Designing a nanobody against an AMP-binding enzyme C-terminal domain

A glutamate on a β-strand, with an isoleucine and a proline nearby, marks the site studied here on a bacterial AMP-binding enzyme C-terminal domain-containing protein. The binder is a nanobody (VHH). All the structures are modeled, so every effect on binding is a prediction rather than a measurement.

Target sequence: MIIRGGENLFPTEIENVLLEHPSVAEVAVVGLPDDKWGEIVACFARSEPGKSVDREVLHAYCREHLSPQKTPQVWCQVDTFPLTGSGKIQKFALRDGYLAGKYPKL

Starting nanobody: QVQLQESGGGLVQAGGSLRLSCAASGSISSIYRTTWYRQAPGKQREWVATMYSVGIIFYASSVEGRFTLSRDNAKNTVYLQMNSLKPEDTAVYYCNLEIEDDSYWGQGTQVTVSS

Residues are numbered sequentially along each chain, without an antibody numbering scheme. At the outset, the nanobody's CDR1 and CDR2 gather around the target's I3, P33 and E39, while CDR3 meets helical residues K91 and F92. Each step makes one swap in the parent sequence, the best design up to that point.

Step 1. The variant with D to M at position 101, in CDR3, will presumably bind far more weakly than the parent sequence. The nanobody's D101 lies against the target's K91 and F92 and hydrogen bonds to their backbone. With methionine, no reliable binding mode emerges. A carboxylate is well suited to accepting bonds from backbone NH groups, and a thioether is probably a poor substitute.

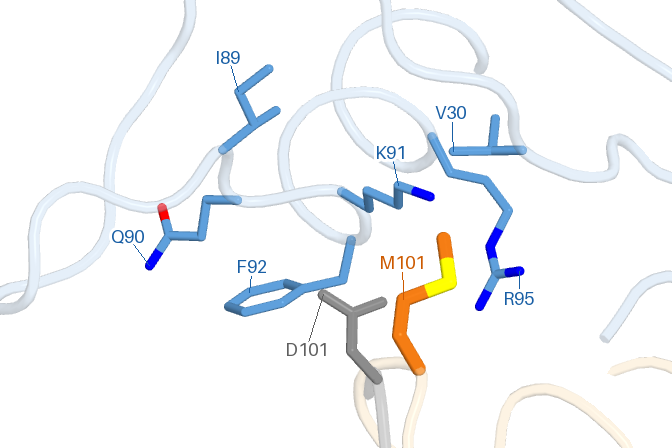
D to M at position 101 near target K91 and F92, with the old side chain in gray, the new one in orange and target residues in blue. These views use one predicted model apiece and draw its polar contacts as dashes; a bond that most other predictions lack is treated as absent in the text.

Step 2. In the model, Y to R at position 52, in CDR2, appears to compromise binding severely. The tyrosine rests on the target's G38 and E39 and hydrogen bonds to the backbone of I3. Arginine might seem a natural partner for E39, yet the variant cannot be placed with confidence. The flat ring may matter more here than an added charge.

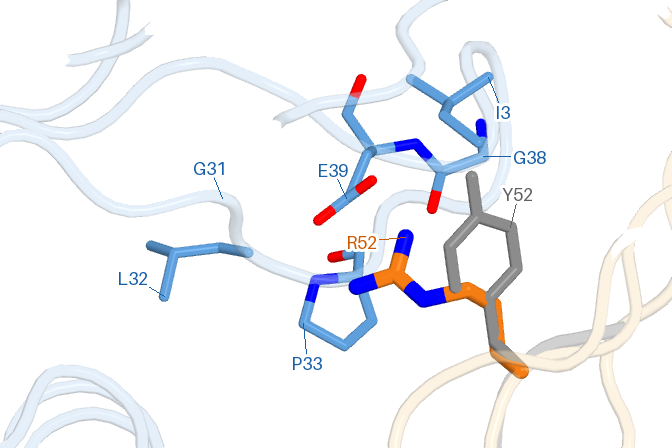
Y to R at position 52, laid onto the earlier design's pose, near target I3, G38 and E39.

Step 3. With D to S at position 101, the modeled complex appears much less stable than the parent's. No dependable arrangement replaces the aspartate's contacts with target K91 and F92. Serine can hydrogen bond, but it is shorter and uncharged, so polarity alone seems insufficient.

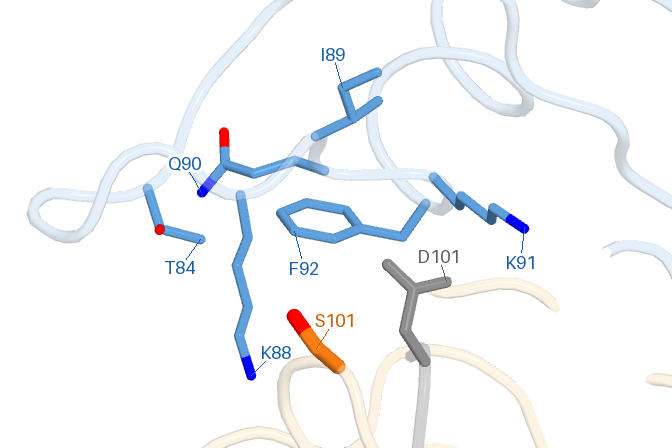
D to S at position 101, near target I89, Q90, K91 and F92.

Step 4. Swapping R to P at position 33, in CDR1, gives a large predicted loss in affinity. The arginine forms a salt bridge with the target's E39, lies along I3 and hydrogen bonds to the backbone of M1. Proline lacks both the reach and the charge for this work, which may be why the variant's placement is uncertain.

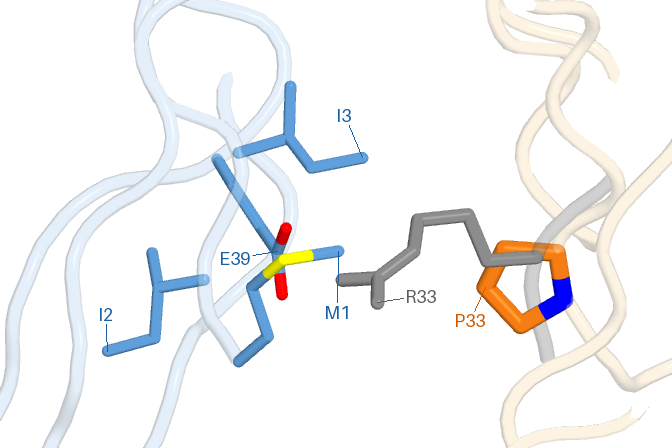
R to P at position 33, laid onto the earlier design's pose, near target M1, I3 and E39.

Step 5. The variant with D to W at position 101 is expected to bind much more weakly than the parent sequence. An indole could in principle stack on the target's F92, but no convincing complex forms. Added bulk apparently cannot make up for the aspartate's backbone hydrogen bonds.

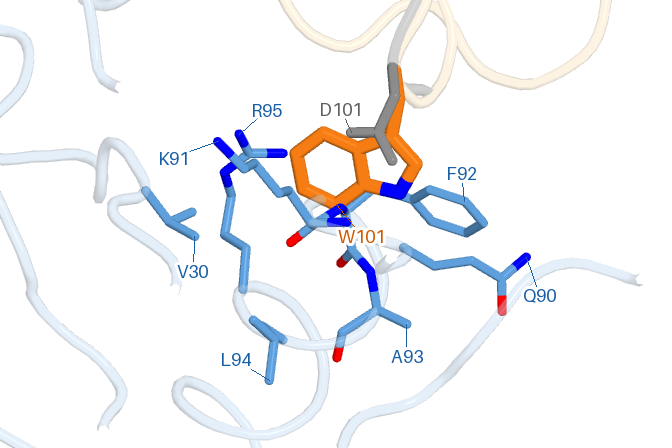
D to W at position 101, laid onto the earlier design's pose, near target K91, F92 and R95.

Step 6. Changing Y to M at position 52 appears to weaken predicted binding sharply, and the model settles on no trustworthy orientation. Methionine keeps some hydrophobic bulk, but it offers neither a ring to cover target G38 and E39 nor a hydroxyl. Either omission could contribute.

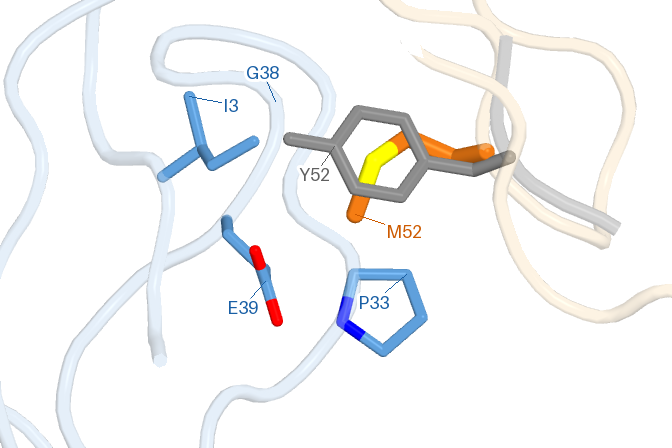
Y to M at position 52, laid onto the earlier design's pose, near target I3, G38 and E39.

Step 7. With I to A at position 56, in CDR2, the modeled complex appears more stable than the parent's. The isoleucine touches the target's D35, whereas alanine makes no lasting contact. The nanobody's F58 now meets D35, its Y37 packs against target N8, and its Y52 trades the hydrogen bond to I3 for one to E39. Its Y32 and V54 both lose touch with target P33. Trimming a greasy side chain beside an acidic loop may let the interface settle more comfortably. A56 is carried forward.

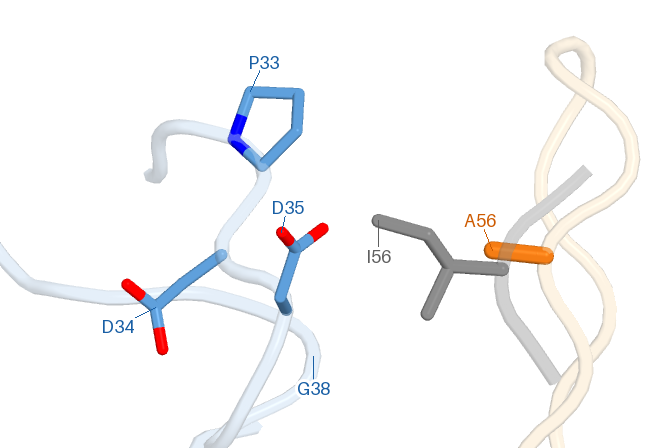
I to A at position 56, near target P33, D34, D35 and G38.

Step 8. Swapping Y to W at position 32, in CDR1, gives a predicted gain in affinity. The tyrosine lies against target E39 and R95 and hydrogen bonds to E39. Tryptophan gives up that bond but touches both residues and also reaches P33, while the nanobody's Y37 stops packing against N8. Broad aromatic surfaces suit proline and arginine, and the wider coverage plausibly outweighs the losses. W32 joins A56 in the parent sequence.

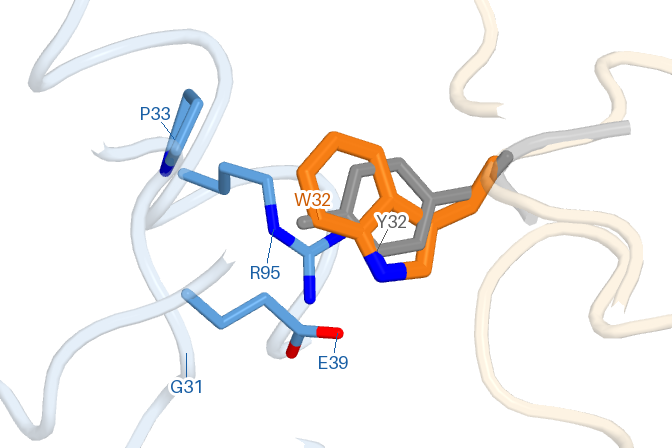
Y to W at position 32, near target P33, E39 and R95.

Step 9. The variant with W to D at position 32 will presumably bind far more weakly than the parent sequence. Aspartate leaves the target's P33, E39 and R95 and touches F92 as the nanobody shifts. The nanobody's R33 loses M1 and I3 and approaches the like-charged R95, and its Y37 loses a hydrogen bond to N8. New framework contacts with target I3 and G38 do not seem to compensate. A small acid probably cannot fill the ring's place, and E39 may repel it.

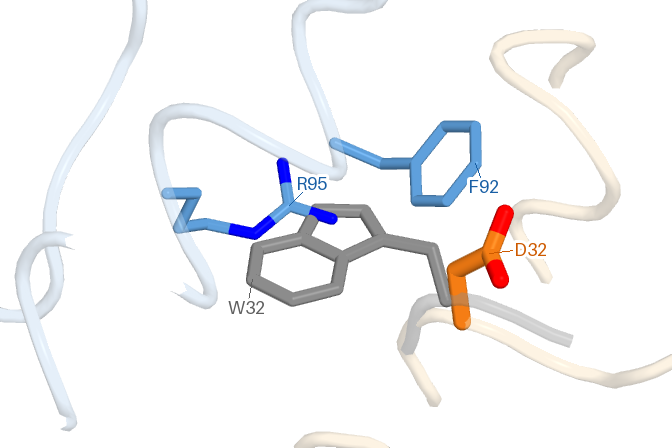
W to D at position 32, with the old binder laid onto the new pose, near target F92 and R95.

Step 10. In the model, R to T at position 33 appears to compromise binding heavily, leaving no well-defined complex. Threonine has a hydroxyl, but it is neutral and probably too short to link the target's M1, I3 and E39 as arginine does.

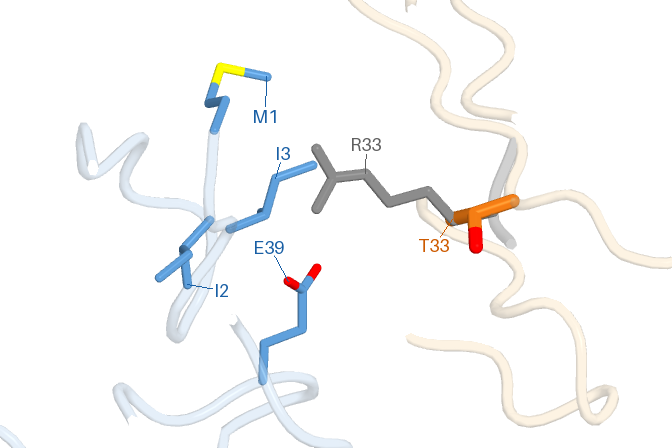
R to T at position 33, laid onto the earlier design's pose, near target M1, I3 and E39.

Step 11. With R to V at position 33, the predicted complex appears far less stable than the parent's, and its geometry is again uncertain. Valine could suit the target's I3, but it offers nothing to E39 or the M1 backbone. The three replacements together suggest a need for length, positive charge or both.

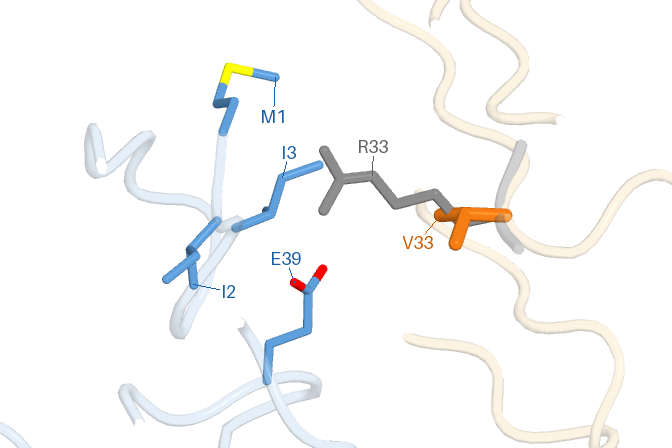
R to V at position 33, laid onto the earlier design's pose, near target M1, I3 and E39.

Step 12. Swapping V to W at position 54, in CDR2, gives a computed gain in affinity. The valine has had no consistent target contact since step 7. Tryptophan reaches the target's P33, and the nanobody's Y37 again packs against N8. The likely benefit is a second indole against the proline ring, alongside W32. W54 is carried forward with W32 and A56.

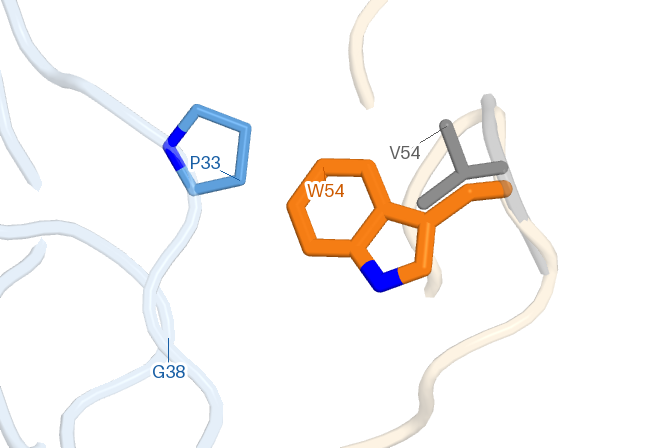
V to W at position 54, near target P33 and G38.

Step 13. Tried in this newer parent sequence, Y to R at position 52 is expected to give much weaker binding. The tyrosine's contacts with target G38 and E39 disappear as the nanobody adopts a different pose, in which arginine pairs with the target's D54. A salt bridge formed elsewhere is no sign that the original site is satisfied.

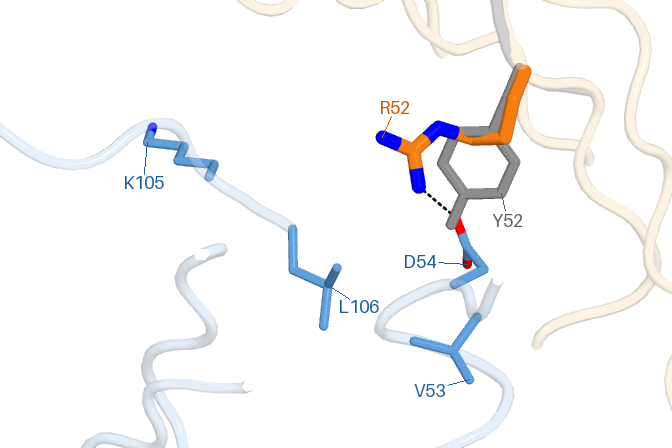
Y to R at position 52, with the old binder laid onto the new pose, near target V53, D54, K105 and L106.

Step 14. In the model, F to L at position 58, in CDR2, appears roughly neutral for binding. Phenylalanine touches the target's D35 and G38, while leucine touches W37 and G38. Either hydrophobic side chain seems able to cover this loop. With no clear advantage to the swap, F58 stays.

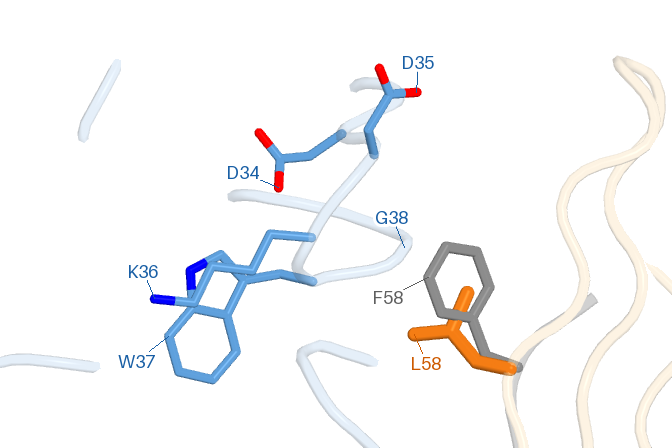
F to L at position 58, near target D35, W37 and G38.

Step 15. With D to N at position 101, the modeled complex appears much less stable than the parent's. Asparagine hydrogen bonds to the backbone of target I89 and K91 and touches Q90, but it loses F92. Because the two side chains are so close in shape, the result points to the carboxylate, with its charge and two acceptor oxygens, as the feature that all four replacements lack.

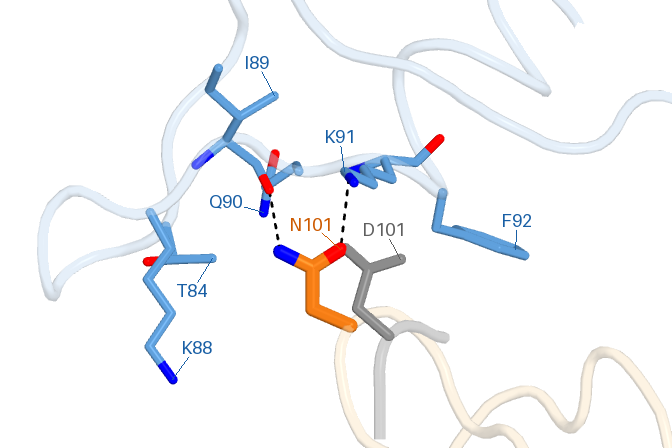
D to N at position 101, near target I89, Q90, K91 and F92.

Step 16. Swapping Y to G at position 52 gives a large predicted loss in affinity. Glycine makes no sustained target contact, so the hydrogen bond to E39 is gone. The nanobody's W54 takes up contact with target G38 and E39, while its W47 loses I3. A neighboring ring apparently cannot stand in for the tyrosine.

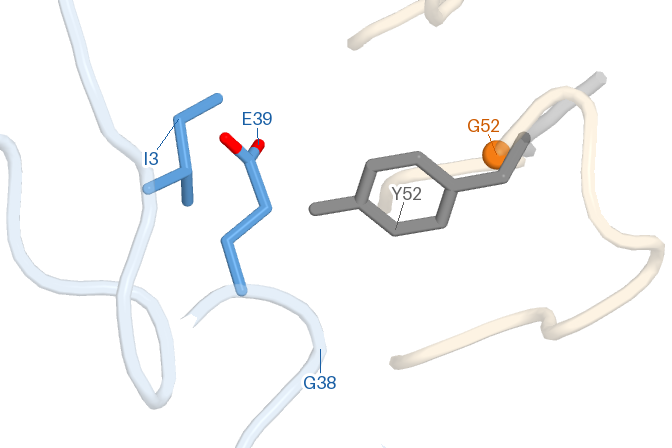
Y to G at position 52, near target I3, G38 and E39.

The best design overall comes from step 12 and carries Y to W at position 32, V to W at position 54 and I to A at position 56. It is predicted to bind far better than the starting nanobody, with a confidently modeled interface.

Final nanobody: QVQLQESGGGLVQAGGSLRLSCAASGSISSIWRTTWYRQAPGKQREWVATMYSWGAIFYASSVEGRFTLSRDNAKNTVYLQMNSLKPEDTAVYYCNLEIEDDSYWGQGTQVTVSS

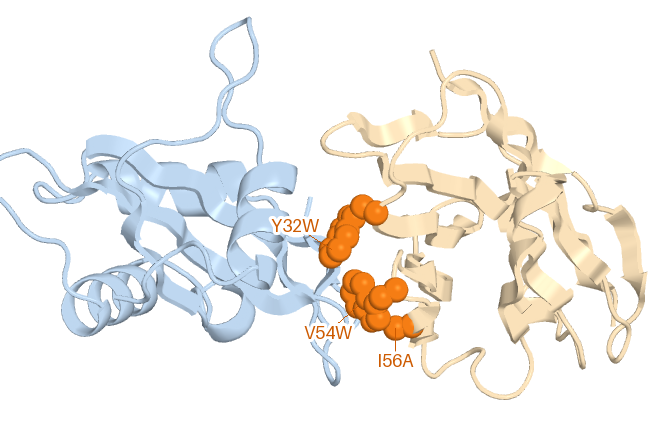
The whole final complex, with the target in pale blue, the binder in pale orange and the side chains that differ from the start as orange spheres.

For this target, the predictions favor three anchors on the binder. Arginine at 33 pairs with target E39 while reaching M1 and I3, tyrosine at 52 covers G38 and hydrogen bonds to E39, and aspartate at 101 engages the backbone of K91 and F92. Around these, they favor tryptophans at 32 and 54 against target P33, a small residue at 56, and phenylalanine or leucine at 58. The binder's T35, Y37, W47 and E100 add contacts whose importance remains untested. The changes to avoid, on this modeled evidence, are a short neutral residue at 33, a nonaromatic one at 52, aspartate at 32, and any loss of the carboxylate at 101, even to asparagine.